# Tuning a helical minibinder against adenosylcobinamide kinase

The target is adenosylcobinamide kinase from Eubacteriales: MKLIIGGSYQGKKEAAGRLFGLCASDFTDGRTCAYDEIFTCRAIADFHEFIRRFMQEPEQMDASGVNAEPRQPENPEVDAEPDAPAYSRLNRLPQELAEKNPQICIVSNEIGYGVVPVDAQERAWRELTGRICCRIAADSDTVVRVAAGIPVVIKGNV

The starting design is a 63-residue minibinder: QSIIEDHIIRLTNLIEITLRRLEEAMEEKDPEERMRRIIRTIRSFIRQFKKILRNMERDLKNQ

This is the structural model for those sequences.
């Protein structure tokens, strides 16, 4: 996998395109794509927004007929998965990507700089995005940070 | 070389995902909702397949 990170408007997609031979049409839009498209695309842009959207897709767990427990605090120490059932699909995503689409190029904003949001959903999103991107980076051959259009290789070679 | 293998992997994944979704749609007991699920699945397949095919054609032309 390839992971490209940086701030908004830093030219991440353009840098990824130059580094990995991708054109603009190779980038699936993380803001609008279906969940399953991440397993079939060459590249995804706005991966942080993809995570945001699909934090809500399991939506209340009970809405889709998922075999989730209703409110599972009463399995207290058995194994209160830190990965609440609402995020279980997204927490498996780094492993599934490594297995099913190992050559994907993932472009994401770096999340977690600045003031901690007061909204609990925004905090959950920032935390989940950070954890998922760290796990993707660990399984990636290449990690690049882009600042002002300049790529800095953090891991691997380009 | 490895580019061709990557395209085949992505196409295989799309086929497997599509088949699983069609099987799930057939479990829907309401005939109208079943048909709507099938149509959505087919439309998603066509969109993704067109993208994979375009990428394969572009890579072939550039090689």
């Amino acid at each position: 996998m390839k992971l490209i990170i940086g701030g908004s408007y830093q030219g991440k997609k353009e840098a990824a395109g130059r580094l990995f031979g991708l054109c603009a049409s190779d980038f699936t839009d993380g803001r609008t794509c279906a969940y399953d498209e991440i397993f079939t695309c060459r590249a995804i842009a706005d991966f942080h927004e993809f995570i945001r959207r699909f934090m809500q897709e399991p939506e209340q767990m009970d809405a889709s007929g998922v075999n989730a427990e209703p409110r599972q605090p009463e399995n207290p120490e058995v194994d209160a998965e830190p990965d609440a059932p609402a995020y279980s699909r997204l927490n498996r995503l780094p492993q599934e990507l490594a297995e099913k689409n190992p050559q994907i190029c993932i472009v994401s904003n770096e999340i977690g700089y600045g003031v901690v949001p007061v909204d609990a959903q925004e905090r959950a999103w920032r935390e989940l995005t950070g954890r998922i991107c760290c796990r993707i980076a660990a399984d990636s051959d290449t990690v690049v940070r882009v600042a002002a259009g300049i790529p800095v290789v953090i891991k691997g070679n380009v | 070389q490895s580019i061709i293998e990557d395209h085949i992997i992505r196409l295989t994944n799309l086929i497997e995902i599509t088949l699983r979704r069609l099987e799930e749609a057939m479990e829907e007991k309401d005939p109208e909702e079943r048909m709507r699920r099938i149509i959505r699945t087919i439309r998603s397949f066509i969109r993704q397949f067109k993208k994979i095919l375009r990428n394969m054609e572009r890579d072939l032309k550039n090689q």

The binder lays two helices against the target. Helix 1 runs past the target's Phe39, Thr40 and Cys41 and a neighbouring stretch from Lys100 to Gln103. Helix 2 faces the target's acidic Asp26 and Glu37, and both helices reach its positively charged Arg42.

All structures and binding outcomes here are computed, and none has been checked by experiment. Each trial makes one or two substitutions in the best design so far, called the parent. Substituted residues always belong to the binder.

## 1. Asn55 to Trp

Asn55, on helix 2, rests against the target's Arg42. As far as predicted binding goes, replacing it with Trp is highly beneficial, and the variant becomes the parent.

Trp55 lies against the target's Cys41 and Arg42 and hydrogen-bonds to its Asp26, while the binder's Lys51 loses a hydrogen bond to target Thr28. The indole probably suits this spot because it offers both a broad packing surface and an NH donor.

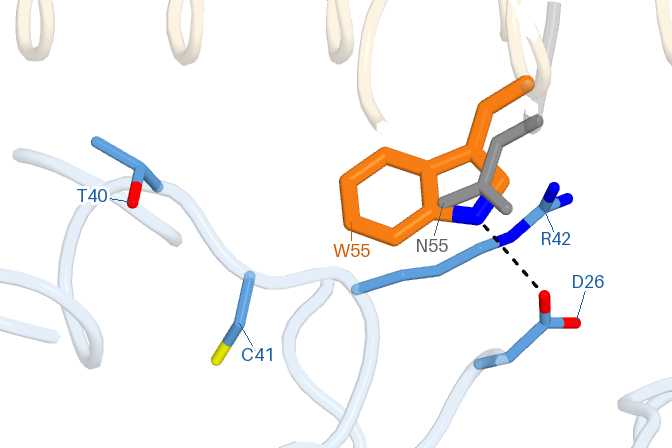
Asn55 to Trp, with the old side chain in gray, the new one in orange, and target Asp26, Thr40, Cys41 and Arg42 in blue. Each close-up shows one of several predicted models, with close polar atoms joined by dashes; the text goes by what most predictions agree on, which may be fewer bonds.

## 2. Asp6 to Ala and Arg10 to Thr

On helix 1, Asp6 touches the target's Gln103. Arg10 stretches along target Thr40, Cys41 and Arg42, hydrogen-bonding to the Cys41 backbone and to Asn101. The affinity prediction for this pair is a steep decline from the parent, which stays.

Ala6 still touches Gln103, but Thr10 reaches only Thr40. Losing the arginine's network is the likelier cause, though this trial cannot separate the substitutions.

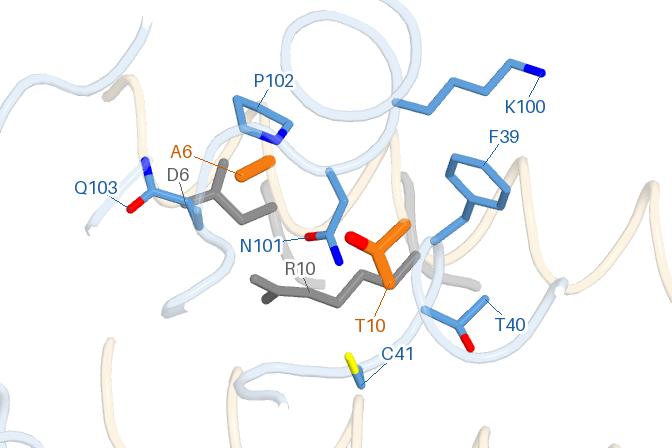
Arg10 to Thr and Asp6 to Ala, beside target Phe39 through Cys41 and Lys100 through Gln103.

## 3. Ile52 to Glu

Ile52, on helix 2, only grazes the target's Thr40. When it comes to Glu at this position, modelled binding stays about where it was, and the parent is kept.

Glu52 is just as loosely engaged, which may explain the tolerance. The binder's Arg10 loses its contacts with target Cys41 at no evident cost.

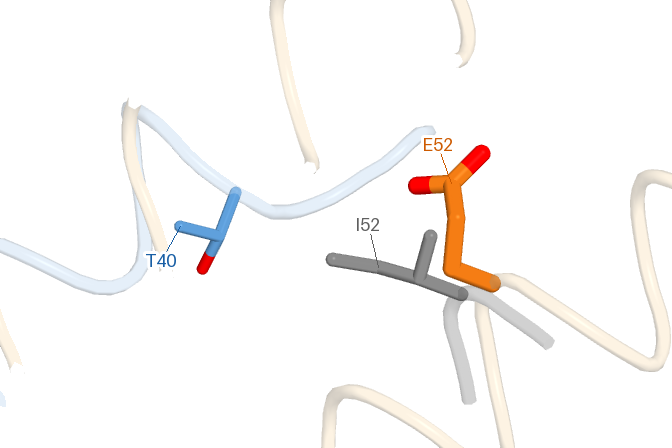
Ile52 to Glu, next to target Thr40.

## 4. Arg47 to His and Arg58 to Lys

These helix 2 arginines form salt bridges, Arg47 with the target's Glu37 and Arg58 with its Asp26. What the double substitution does to predicted binding is reduce it sharply, so it is dropped.

His47 makes a hydrogen bond to Glu37 in place of the salt bridge, and Lys58 still pairs with Asp26. Histidine is mostly uncharged and lysine lacks arginine's broad guanidinium group, so either change could contribute.

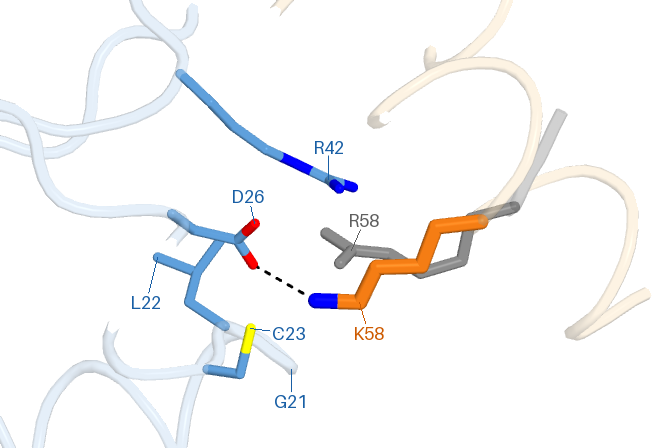
Arg58 to Lys, with target residues including Cys23, Asp26 and Arg42.

## 5. Leu14 to Val and Ile17 to Arg

On helix 1, Leu14 sits against the target's Thr40 and Ile17 against its Asp36. With Val and Arg in their places, the binder is predicted to bind far less tightly, and the parent stands.

The variant cannot be placed reliably on the target, so there are no contacts to explain the result. Shortening one hydrophobic side chain and charging another may disrupt the helix's packing.

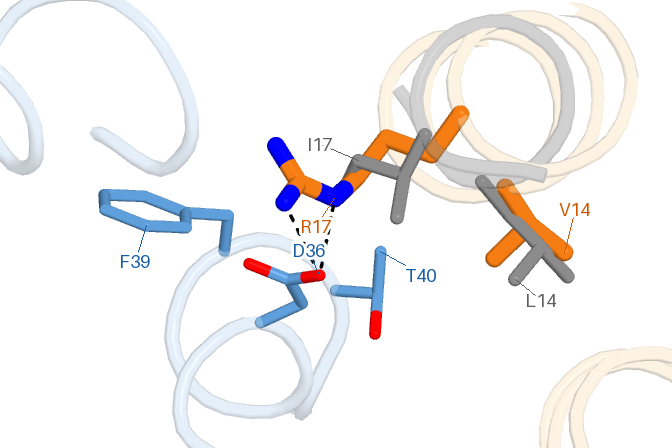
Ile17 to Arg and Leu14 to Val, with target Asp36, Phe39 and Thr40.

## 6. Arg10 to Met and Ile52 to Met

Arg10 hydrogen-bonds to the target's Cys41 backbone and Asn101, while Ile52 brushes its Thr40. With methionine at both positions, the modelled association deteriorates, and neither is kept.

Met52 now packs against Thr40, and Met10 against Thr40 and Cys41, but the arginine's hydrogen bonds are gone. A long nonpolar chain seems to do only part of the job at position 10, although Met52 may share the blame.

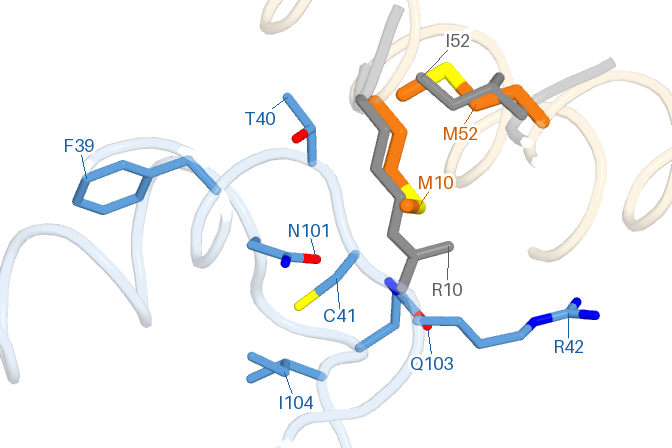
Arg10 to Met and Ile52 to Met, with target residues including Thr40, Cys41, Arg42 and Asn101.

## 7. Arg10 to Asp and Asp59 to Glu

Arg10 lies along the target's Thr40 through Arg42, and Asp59, on helix 2, forms a salt bridge with that same Arg42. For predicted binding, this pair is strongly detrimental, and the parent is unchanged.

No trustworthy bound arrangement emerges. Aspartate is short and cannot donate arginine's hydrogen bonds, making it the more obvious suspect, but Glu59 is not tested alone.

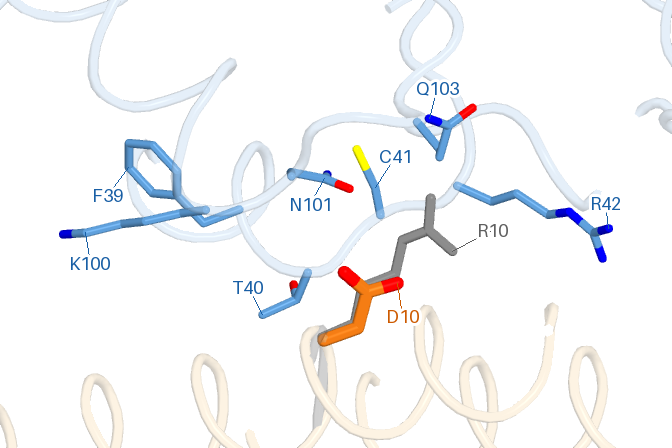
Arg10 to Asp, laid onto the parent's pose, with target residues including Thr40, Cys41, Arg42 and Asn101.

## 8. Ile17 to Thr and Gln48 to Ser

Ile17 contacts the target's Asp36. Gln48, on helix 2, leans on target Glu37 and hydrogen-bonds to Thr40. Computed affinity declines from the parent, so the pair is discarded.

Thr17 still contacts Asp36, but Ser48 hardly reaches Thr40, and the binder's Arg47 loses its salt bridge to Glu37. Serine may be too short here, though the more polar Thr17 could also matter.

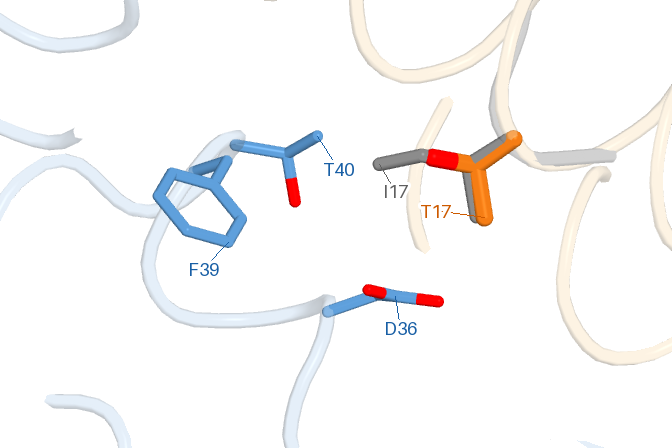
Ile17 to Thr, beside target Asp36, Phe39 and Thr40.

## 9. Arg58 to Asn

Arg58 pairs with the target's Asp26 while sitting near the like charge of its Arg42. Substituting Asn greatly reduces predicted binding relative to the parent, which remains in place.

Asn58 makes no lasting contact with the target. The salt bridge is apparently worth more than any relief from repulsion by Arg42.

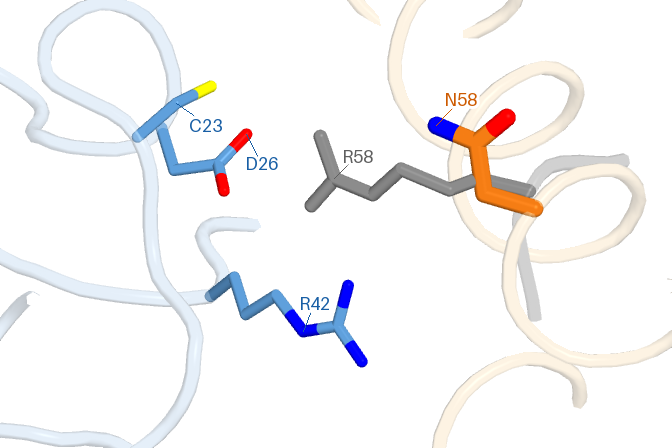
Arg58 to Asn, with target Cys23, Asp26 and Arg42.

## 10. Arg21 to Lys and Gln48 to Arg

Arg21, on helix 1, skims the target's Asp36, Ser64 and Gly65, while Gln48 meets its Glu37 and Thr40. With these substitutions, the binder is expected to bind more tightly, and both pass into the parent.

Lys21 and Arg48 each form a salt bridge with Asp36, while the binder's Arg20 gives one up. Arg48 also packs against Asp36 and Glu37 and hydrogen-bonds to the Asp36 backbone and Thr40. Fuller engagement of this acidic patch probably explains the gain, and both substitutions may contribute.

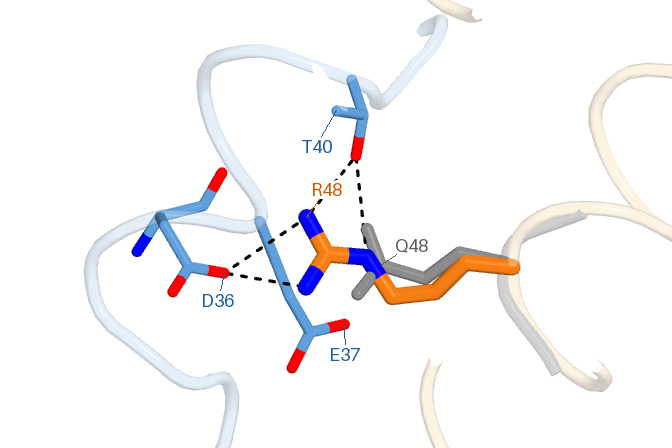
Gln48 to Arg, with target Asp36, Glu37 and Thr40.

## 11. Arg48 to Asn

The newly installed Arg48 spans the target's Asp36, Glu37 and Thr40. When it becomes Asn, predicted binding gets worse, so the arginine stays.

Asn48 makes only glancing contact with Glu37 and Thr40. The binder's Arg20 regains its salt bridge to Asp36, evidently without making up the loss. Since Lys21 is still present, the result suggests that Arg48's reach and charge matter in their own right.

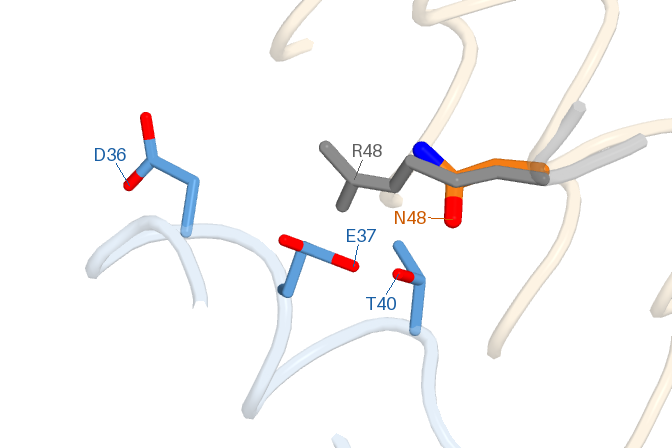
Arg48 to Asn, with target Asp36, Glu37 and Thr40.

## 12. His7 to Glu and Arg48 to Lys

His7, on helix 1, rests on the target's Arg42. Arg48 pairs with target Asp36 and hydrogen-bonds to its backbone and to Thr40. With Glu and Lys substituted, the computed association deteriorates badly, and the parent is retained.

Glu7 gains a salt bridge to Arg42. Lys48 keeps the Asp36 salt bridge but loses the hydrogen bonds. Charge alone may be insufficient at position 48, though Glu7 cannot be cleared.

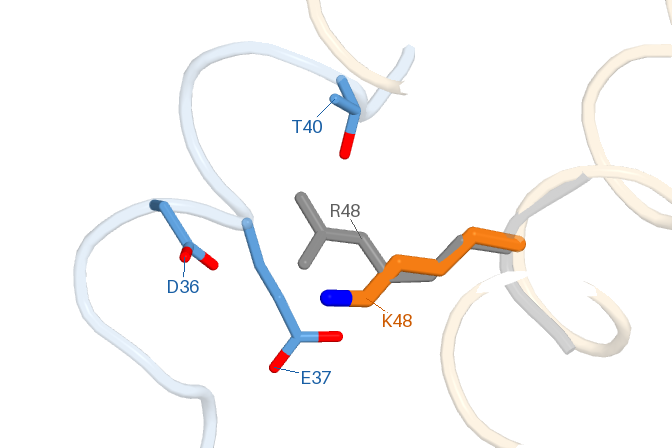
Arg48 to Lys, with target Asp36, Glu37 and Thr40.

## 13. Arg10 to Thr

This substitution from trial 2 now comes alone, replacing the side chain that links the target's Cys41 and Asn101. In terms of predicted binding it is severely detrimental, and Arg10 is kept.

Thr10 touches target Thr40 and hydrogen-bonds to Asn101, but misses Cys41 and Arg42. The binder's His7 also leaves Arg42, and its Asn13 loses a hydrogen bond to the target's Lys100 backbone. The long arginine seems to support its neighbours' contacts as well as making its own.

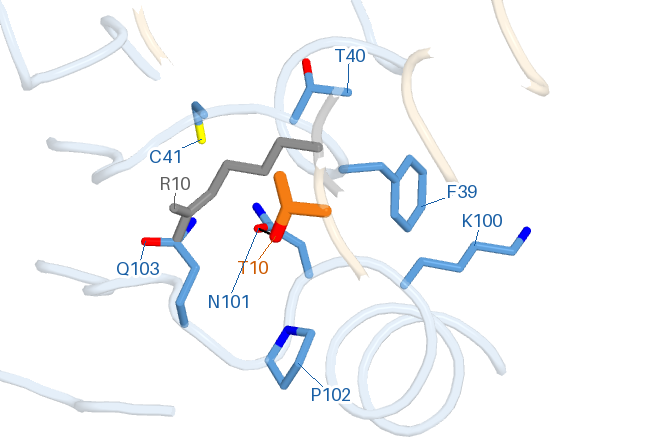
Arg10 to Thr, with target residues including Thr40, Cys41, Lys100 and Asn101.

## 14. Ile3 to Pro and Ile9 to Gln

Ile3, at the start of helix 1, has no stable target contact, and Ile9 just brushes the target's Lys100. The affinity prediction is an improvement over the parent, and both substitutions are carried forward.

Gln9 packs against Lys100 and hydrogen-bonds to the backbone of target Glu99 and Lys100, which isoleucine's side chain cannot do. Pro3 stays off the interface, in the first helical turn, where proline is often tolerated. The contacts point to Gln9, but its effect is not isolated.

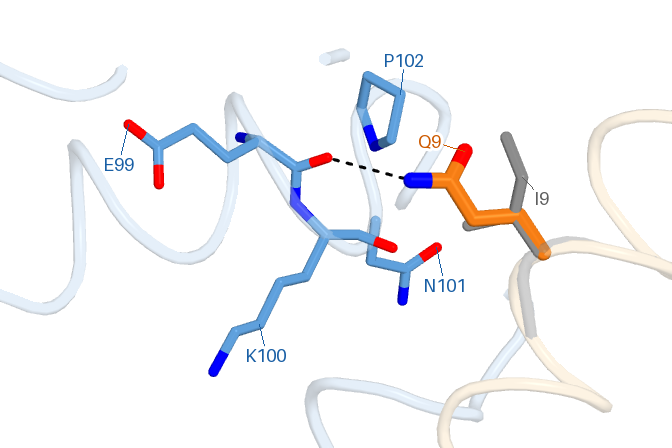
Ile9 to Gln, beside target Glu99, Lys100, Asn101 and Pro102.

## 15. His7 to Trp

His7 lies against the target's Arg42. With Trp in its place, modelled binding gets worse, and the parent keeps its histidine.

Trp7 scarcely touches Arg42, and the binder's Arg10 loses its packing there too. The larger ring probably fits poorly and disturbs its neighbour.

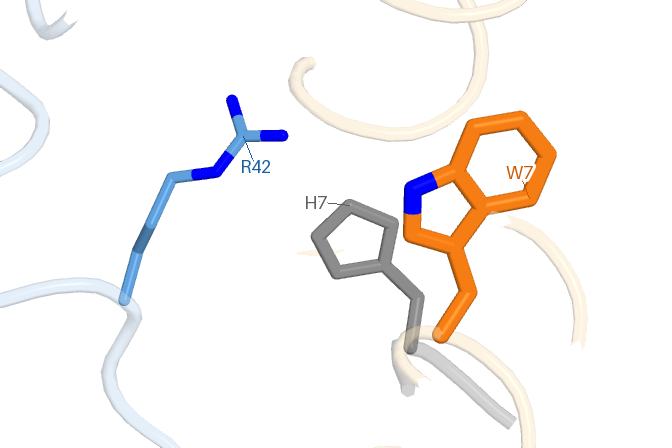
His7 to Trp, next to target Arg42.

## 16. Arg40 to Glu

The binder's Arg40, on helix 2, has no persistent contact with the target. Reversing its charge does essentially nothing to predicted binding, and the parent stays.

Glu40 finds no steady partner either, which fits a position outside the working interface.

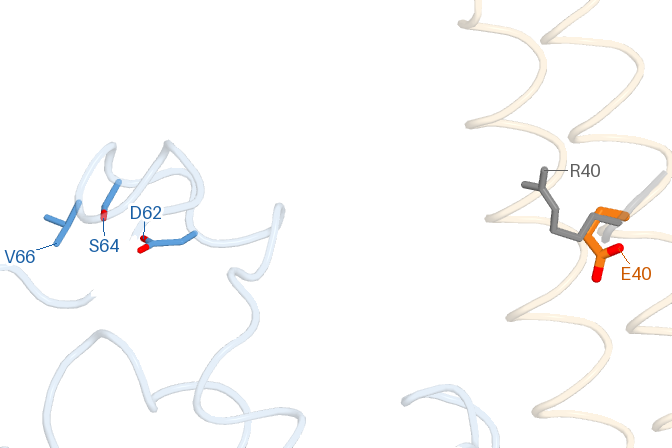
Arg40 to Glu, with target Asp62, Ser64 and Val66.

## 17. His7 to Asp and Lys29 to Glu

His7 contacts the target's Arg42, while Lys29 sits in a binder loop with no regular target partner. With both made acidic, the predicted association holds about level, and the parent is not replaced.

Asp7 forms a salt bridge with Arg42, and Glu29 stays unengaged. Trading packing for a charge pair may be an even exchange here, which hints that Lys48 is the larger problem in trial 12.

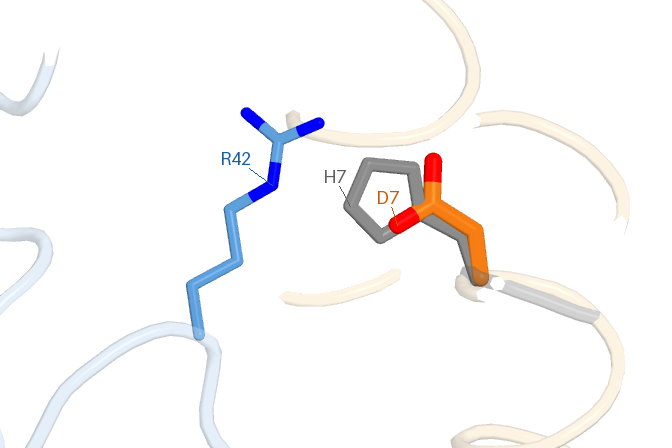
His7 to Asp, next to target Arg42.

## What this target wants

The best design overall comes from trial 14: QSPIEDHIQRLTNLIEITLRKLEEAMEEKDPEERMRRIIRTIRSFIRRFKKILRWMERDLKNQ

It carries Ile3 to Pro, Ile9 to Gln, Arg21 to Lys, Gln48 to Arg and Asn55 to Trp. Its predicted binding is far better than the starting design's, and its interface is modelled with confidence.

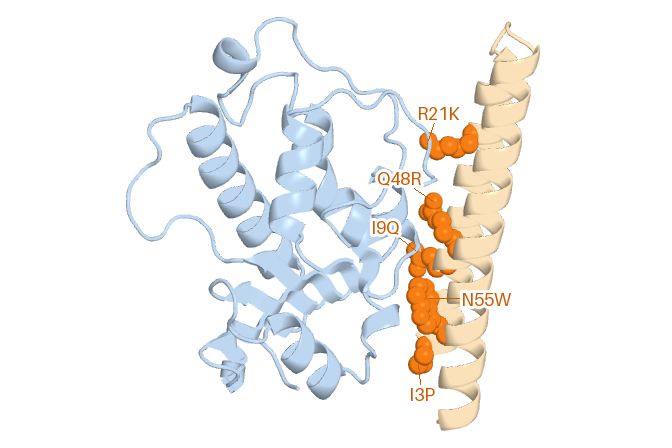
The final complex, with the target in pale blue, the binder in pale orange and side chains that differ from the start as orange spheres.

The predictions favor tryptophan at binder position 55, covering the target's Cys41 and Arg42 while hydrogen-bonding to its Asp26. They also favor arginine's reach and hydrogen-bond donors at positions 10, 48 and 58. Arg10 links target Cys41 and Asn101, Arg48 engages target Asp36, Glu37 and Thr40, and Arg58 pairs with target Asp26.

Paired substitutions give less direct support for glutamine at 9, lysine at 21, hydrophobic residues at 14 and 17, and arginine at 47. The binder's Asn13 bonds to the target backbone and its Asp59 pairs with target Arg42, but neither is tested alone.

The predictions disfavor shortening the key arginines or putting a bulky ring at position 7, and lysine looks like a risky stand-in at 48 and 58. Binder positions 29, 40 and 52, which touch the target little or not at all, accept glutamate with little change in predicted binding.